Researcher: The target is a DNA helicase from Actinomycetes, possibly just one domain of it.

Target sequence: MVPLTTGFRVPQAVVTLTNRLLERLDVDVPAARSLRGDGALRLREVPGPGEAPDAVVAAVRDALEREGSVGVVAADADVPRLRQALAGAGVDAAGPQALGARVAVVPASVVKGLEYDHVVAVEPAAIAEAEAPGDRGLHRLYVVLTRAVSRLEVVHGRPLPF

Starting minibinder sequence: HHPSGGEVYMTEEDAMAEMQFLMYLFMQISKLEKKDPEKYRELRELHYEIMRLFMEAVRRAQQQ

The predicted pose of the binder on its target:
């Protein structure tokens, strides 16, 4: 028993509003809210975009302490810089086409249909802006955020769009 | 404030599970965009409010 685990308080409104949402949807509530023993959601805030590559390297190294694939997902324009930062830090990162790669750096535009045990989502604001204005940017961002099977870390220097 | 009443306790594992669940719900909502755009807009706004409240709580918990 781990009775002294750290935790936090969430407003009851999250539960109440979620129940109202479920009343309007005809969906099976997933029996598998897949709780893995090491599941986590983390927000890593950096002072600005110049700091993001180092934070991404740190996040990837943290993820590599566990088994499983790691997907670094960013706005398409940011992918080359992130690949370069990871390579400079000695992390062997592949593109999304490389089957079996431990770490992949994936443009947000092509992440649909892929899944990773650990996702490092880089700068959600940039991912959302890469689409035209309106809801399409948020849709892409949510597709990105759902690629994580077990752990999700969000690295951001700009305010989150949600 | 007092910690009783209007709050629910979550671990890091619960938070990840809740995020995954909320993202699943968003994907179900998005299926309505073409079929029932009014319902889509209503449920998206509700989902956005849920996400904002949840993520605000996560941010506060991770501030140290």
């Amino acid at each position: 028993m781990v009775p002294l685990t750290t935790g936090f308080r969430v407003p009851q409104a999250v539960v109440t509003l979620t129940n109202r949402l479920l009343e309007r949807l005809d969906v099976d509530v997933p029996a598998a809210r897949s709780l893995r023993g090491d599941g986590a959601l983390r927000l890593r805030e950096v002072p600005g975009p110049g700091e993001a590559p180092d934070a991404v390297v740190a996040a990837v190294r943290d993820a590599l302490e566990r088994e499983g694939s790691v997907g670094v997902v960013a706005a398409d324009a940011d992918v080359p810089r992130l690949r370069q930062a990871l390579a400079g830090a000695g992390v062997d990162a592949a593109g999304p086409q490389a089957l079996g790669a431990r770490v992949a750096v994936v443009p947000a535009s092509v992440v649909k249909g892929l899944e990773y045990d650990h996702v490092v989502a880089v700068e959600p604001a940039a991912i959302a802006e890469a689409e035209a204005p309106g809801d399409r940017g948020l849709h892409r961002l949510y597709v990105v955020l759902t690629r994580a099977v077990s752990r999700l870390e969000v690295v951001h220097g700009r305010p989150l769009p949600f | 404030h007092h910690p009783s009443g209007g709050e629910v306790y979550m671990t890091e594992e619960d938070a990840m599970a809740e995020m995954q669940f909320l993202m699943y719900l968003f994907m179900q909502i998005s299926k309505l965009e073409k079929k029932d755009p009014e319902k889509y807009r209503e449920l998206r706004e509700l989902h956005y409010e849920i996400m904002r409240l949840f993520m605000e709580a996560v941010r506060r918990a991770q501030q140290q």

Modeller: All structures and binding effects here are computed rather than measured, and may be mistaken.

Researcher: What does changing the binder's Met16 to Phe, in the first helix, do?

Modeller: Predicted affinity rises. Methionine lies against target Gly39 to Leu41 and Ser150 to Leu152. Phenylalanine keeps all of those except Leu41 and adds target Arg36, Ala148 and Val149, so the broad ring probably fills this site better. Binder Gln20 also gains a hydrogen bond to the backbone of target Leu145. This candidate becomes the incumbent, the design that further substitutions build on.

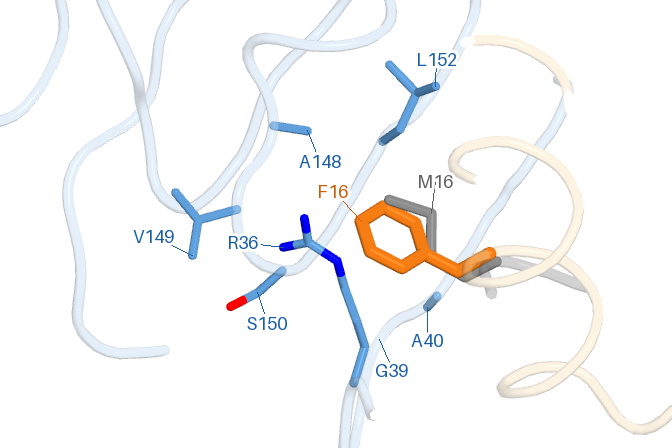
Met16 to Phe, with the old side chain gray, the new one orange, and target residues including Arg36, Ala148 and Val149 blue. Here and below, any dashes link polar atoms that lie close in one sampled model; the text counts only contacts that most of the models share.

Researcher: And Phe16 to Lys at the same position?

Modeller: That candidate is predicted to bind more weakly. Lysine hydrogen-bonds to the backbone of target Val149 and Ser150 but covers less of the site, and binder Met23 loses target Leu145 and Thr146. The new bonds apparently cannot repay the lost packing. Phe16 stays.

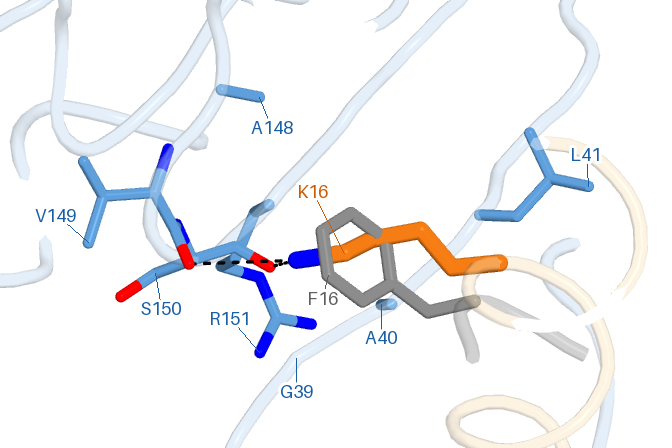
Phe16 to Lys, with target Ala40, Leu41, Val149 and Ser150.

Researcher: What about Tyr9 to Glu, in the binder's strand?

Modeller: Predicted affinity is about the same. Glutamate still rests against target Gly7, though without tyrosine's hydrogen bond to that residue's backbone. The bond seems to matter little, and the incumbent stands.

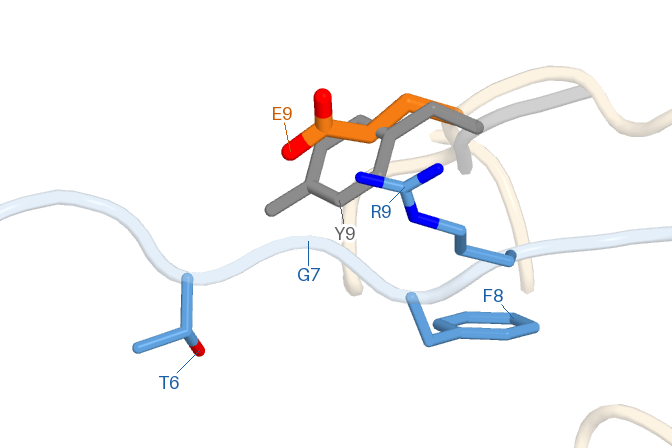
Tyr9 to Glu beside target Thr6, Gly7, Phe8 and Arg9.

Researcher: Suppose Phe16 to Met comes with Val58 to Leu, in the second helix.

Modeller: The pair is expected to hurt. Methionine gives up the ring's contacts with target Arg36, Val149 and Ser150, while leucine touches target Phe8, Leu41 and Leu43 just as valine does. Losing the ring is a plausible cause, but Leu58 may contribute. Neither is kept.

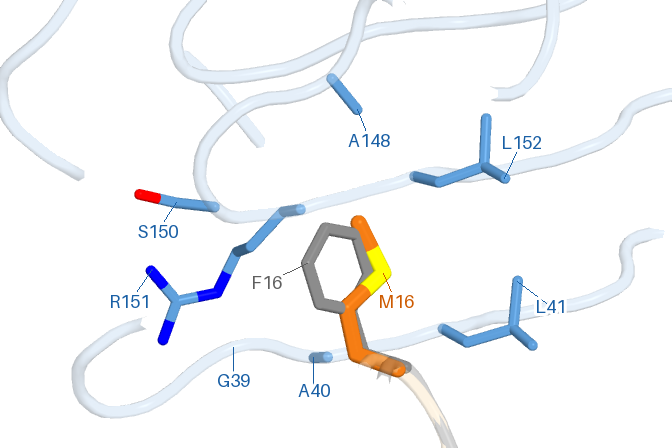
Phe16 to Met among target Gly39, Ala40, Ala148 and Leu152.

Researcher: How does Tyr9 to Leu fare?

Modeller: It makes little difference to predicted affinity. Leucine trades the hydrogen bond to target Gly7 for contact with target Phe8, still touching Gly7. This strand position appears to tolerate both charged and nonpolar side chains. Tyr9 remains.

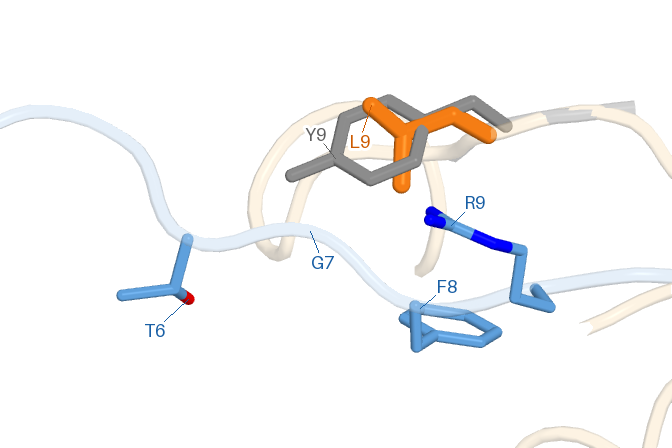
Tyr9 to Leu near target Gly7 and Phe8.

Researcher: What happens with Tyr24 to Glu, in the first helix?

Modeller: This candidate is predicted to bind more tightly. Tyrosine lies against target Ala32, whereas glutamate only grazes target Thr146, so its own contacts do not explain the gain. The helix may settle differently: binder Gln20 now meets target Thr146 and binder Phe26 meets target Asp135, though some other contacts go. Glu24 joins Phe16 in the incumbent.

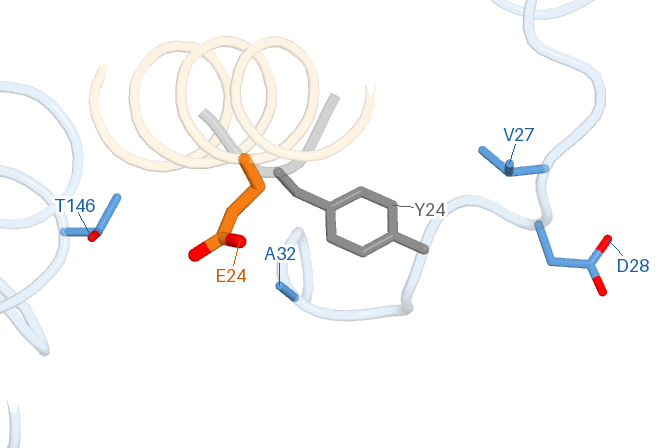
Tyr24 to Glu, with target Val27, Asp28, Ala32 and Thr146.

Researcher: And Tyr48 to Met, in the second helix?

Modeller: Predicted affinity falls. Tyrosine hydrogen-bonds to target Asp135, while methionine merely brushes target Leu138 and Pro161. It has no hydroxyl to offer the carboxylate, which may account for the loss. Tyr48 is retained.

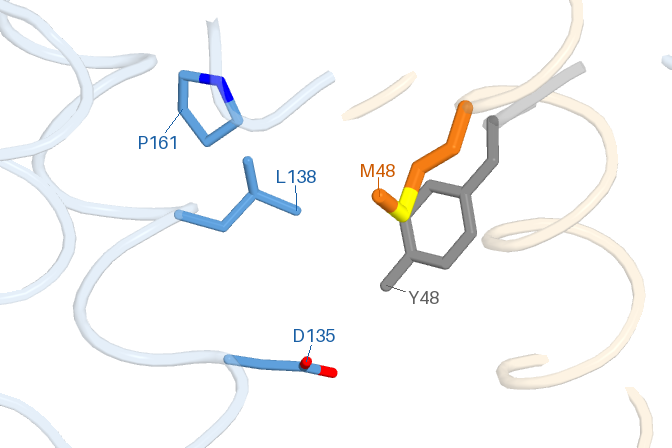
Tyr48 to Met near target Asp135, Leu138 and Pro161.

Researcher: What does Glu7 to Asp do in the strand?

Modeller: Predicted affinity holds steady. The shorter side chain keeps its negative charge and its contact with target Arg9, and loses target Val10 at no evident cost. The incumbent keeps Glu7.

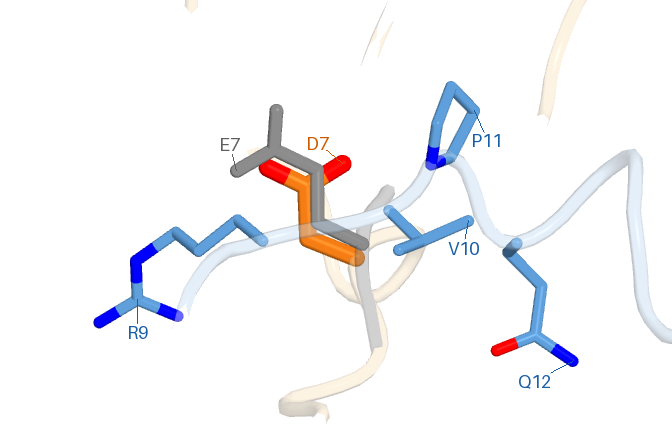
Glu7 to Asp alongside target Arg9, Val10, Pro11 and Gln12.

Researcher: How about Leu43 to Arg with Met55 to Asp, both in the second helix?

Modeller: Predicted affinity decreases sharply. In the incumbent, Leu43 sits against target Arg24 and Leu25, and Met55 against the target's own Leu43 and Phe162. The candidate cannot be placed reliably on the target, so its contacts are unknown. Putting charges at these largely nonpolar contacts could be the trouble, but neither substitution can be singled out. Both are dropped.

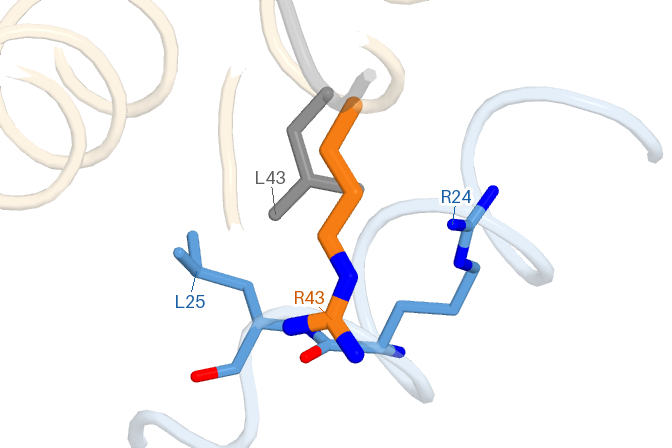
Leu43 to Arg, with the variant laid onto the earlier design's pose beside target Arg24 and Leu25.

Researcher: What about Ser30 to Leu, in the first helix?

Modeller: The candidate is predicted to bind about as tightly as the incumbent. Serine scarcely reaches target His139, while leucine contacts both it and target Asp135. However, binder Phe26 loses its packing against His139 and binder Arg44 its packing against Asp135, so the changes may cancel. Ser30 stays.

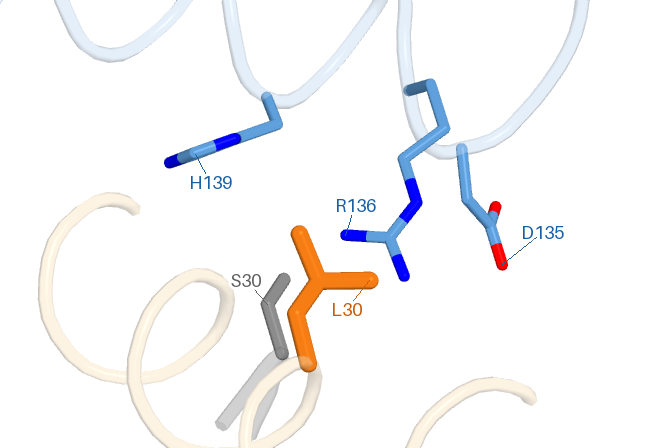
Ser30 to Leu, with target Asp135, Arg136 and His139.

Researcher: And the binder's Leu43 to Phe?

Modeller: That is expected to hurt. The ring keeps target Arg24 and Leu25 and adds target Leu21. Yet binder Lys39 loses its hydrogen bond to the Arg24 backbone, and binder Leu25 loses target Leu22. The extra bulk may displace its neighbours, and leucine is kept.

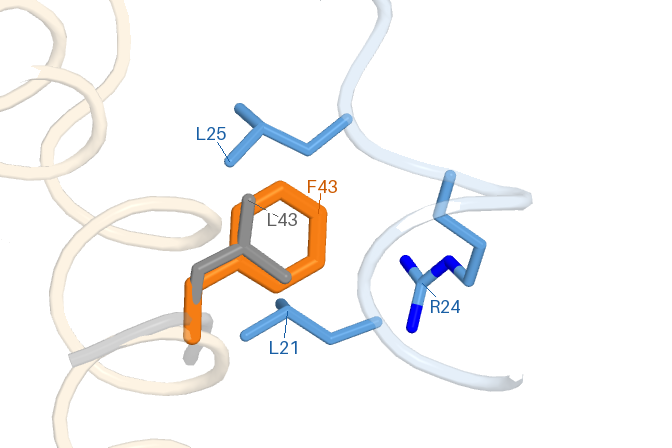
Leu43 to Phe beside target Leu21, Arg24 and Leu25.

Researcher: What comes of Phe16 to Asp?

Modeller: Predicted affinity falls steeply. The ring spans target Gly39, Ala40 and Ala148 to Leu152, whereas aspartate makes no lasting contact. A short, charged side chain probably prefers water to this site, consistent with the weaker prediction for lysine. Phe16 remains.

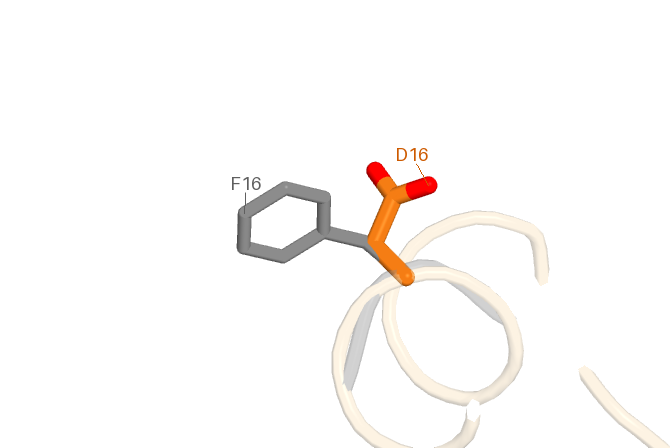
Phe16 to Asp, with the old binder laid onto the new pose and no target residue close enough to draw.

Researcher: Take Glu7 to Ile together with Leu43 to Glu.

Modeller: The candidate is predicted to bind much more weakly. Isoleucine keeps target Arg9 but loses Val10. Glutamate keeps leucine's partners, adds target Leu21 and forms a salt bridge with target Arg24. But the whole binder shifts, and its Met10 no longer packs against target Phe8. A salt bridge seemingly cannot offset that rearrangement, whichever substitution causes it. Neither carries forward.

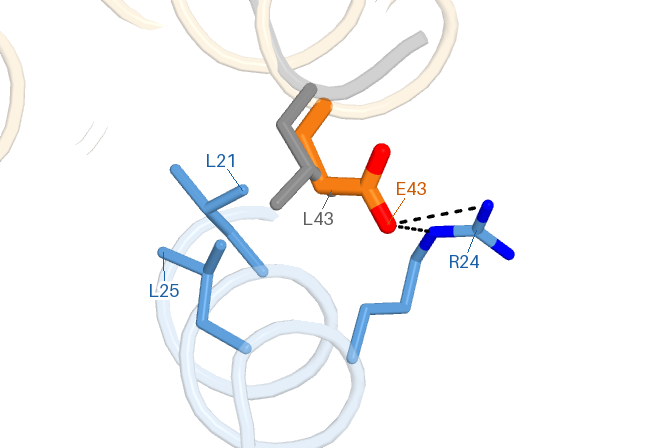
Leu43 to Glu near target Leu21, Arg24 and Leu25, with the old binder laid onto the new pose.

Researcher: What about Glu7 to Asp with Leu46 to His, in the second helix?

Modeller: Together they are expected to hurt greatly. Asp7 here keeps target Arg9 and Val10. Leu46 rests on target Leu17 and Leu21, and histidine keeps both, adding target Arg20 and a hydrogen bond to the Leu17 backbone. Since Asp7 alone changes little, histidine is the likelier cause, perhaps because a polar ring suits those leucines poorly. The incumbent stands.

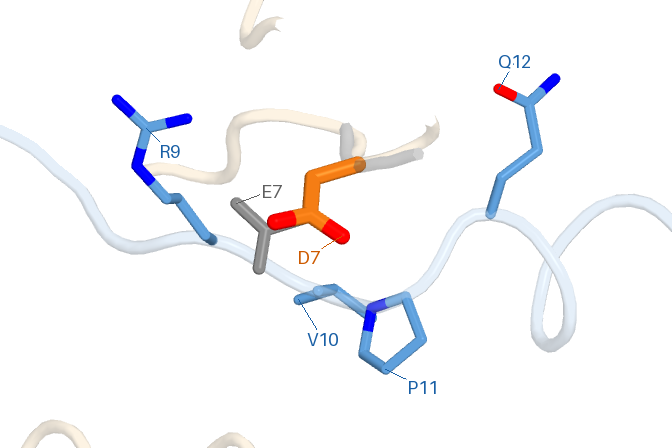
Glu7 to Asp, with target Arg9, Val10, Pro11 and Gln12.

Researcher: And Gly6 to Ser, in the loop before the strand?

Modeller: Predicted affinity is essentially unchanged. Either residue hydrogen-bonds to target Gln12 backbone to backbone, which requires no particular side chain. Gly6 stays.

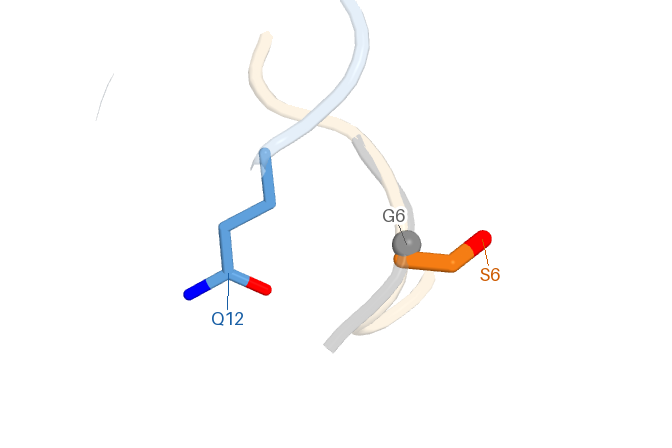
Gly6 to Ser next to target Gln12.

Researcher: How do Met10 to Gln, in the strand, and Tyr40 to Ile, in the second helix, fare together?

Modeller: There is a large decrease in predicted affinity. Met10 pairs its backbone with target Phe8 and nestles against Phe8 and Val10, while Tyr40 hydrogen-bonds to target Asp135. Neither replacement holds a stable contact. The binder moves, and its Gly6 and Glu7 lose their partners too, suggesting that the strand comes unpaired. Either substitution could be responsible, and both are discarded.

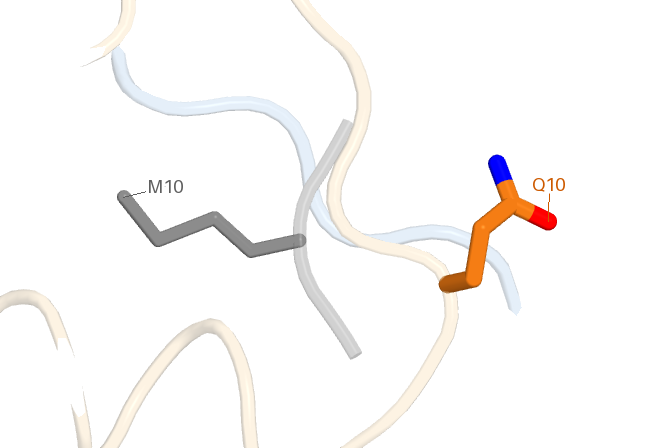
Met10 to Gln, with the old binder laid onto the new pose and no target residue near enough to show.

Researcher: What about Glu12 to Ala, in the first helix, with Met55 to Ile?

Modeller: Predicted affinity stays level. Glutamate and alanine both only skim the target around Gly39 and Ala40. Isoleucine preserves methionine's contacts with target Leu43 and Phe162, so another nonpolar side chain seems acceptable there. Neither is adopted.

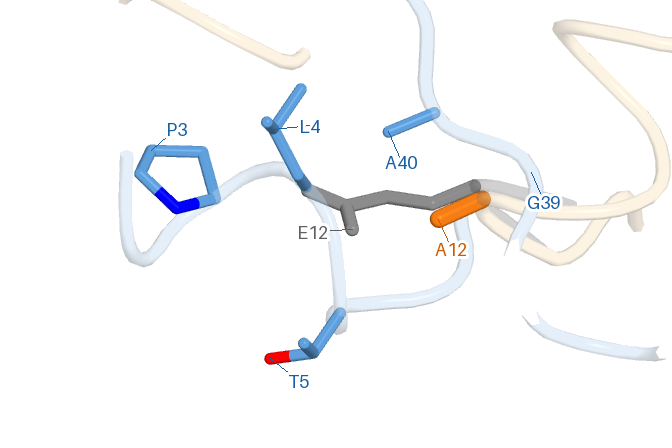
Glu12 to Ala near target Pro3, Leu4, Gly39 and Ala40.

Researcher: And Glu13 to Lys with Phe21 to Leu, both in the first helix?

Modeller: Predicted affinity increases. Lysine loosens glutamate's contacts with target Gly37 and Gly39, and leucine keeps target Thr18 and Leu22 while giving up Val29 and Arg33. Those losses do not explain the gain, but binder Tyr9 picks up a hydrogen bond to the backbone of target Thr5, binder Glu12 meets target Ala40, and binder Glu18 meets target Val14. The binder may seat better overall, though the credit cannot be divided. Both are kept.

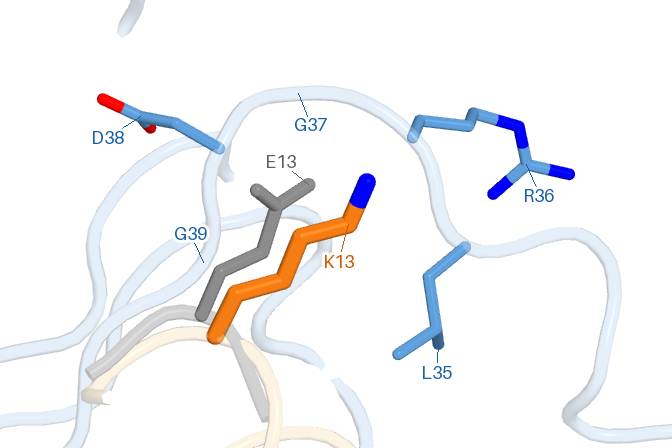
Glu13 to Lys beside target Leu35, Arg36, Gly37, Asp38 and Gly39.

Researcher: Which design comes out best overall?

Modeller: The one combining Glu13 to Lys, Met16 to Phe, Phe21 to Leu and Tyr24 to Glu. It is predicted to bind far more tightly than the starting design, and its interface is modelled with confidence.

Final sequence: HHPSGGEVYMTEKDAFAEMQLLMELFMQISKLEKKDPEKYRELRELHYEIMRLFMEAVRRAQQQ

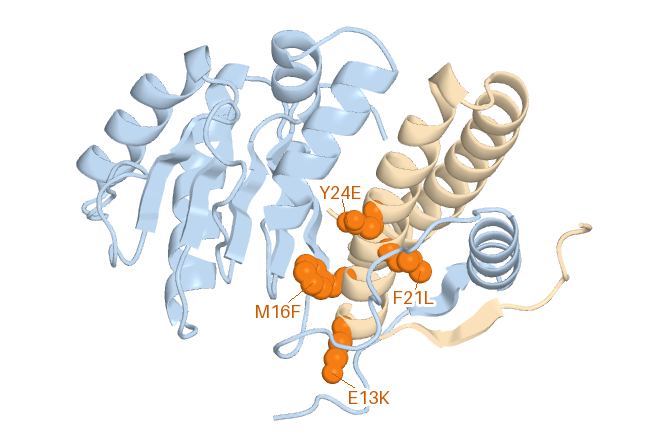
The whole final complex, with the target pale blue, the binder pale orange and the side chains that differ from the start as orange spheres.

Researcher: What does this target want from a binder?

Modeller: The predictions favor a strand and two largely nonpolar helix faces. Binder Gly6, Val8 and Met10 pair their backbones with target Gln12, Val10 and Phe8. In the first helix, position 16 does best with an aromatic ring against target Gly39, Ala40 and Ala148 to Leu152. Glutamate is preferred to tyrosine at binder position 24, and Lys13 with Leu21 is favored as a pair.

In the binder's second helix, the predictions favor leucines at 43 and 46 against the target's leucine-rich stretch from Leu17 to Leu25, a nonpolar residue at 55, and Tyr48 hydrogen-bonding to target Asp135. Binder positions 6, 7, 9 and 30 tolerate the single substitutions tried.

They disfavor charge at binder position 16, an aromatic ring at 43 and probably histidine at 46. Charges at 43 or 55, and replacing Met10 and Tyr40, also look risky, though that evidence comes only from paired substitutions. Above all, they argue against buying a new hydrogen bond or salt bridge at the expense of nonpolar packing.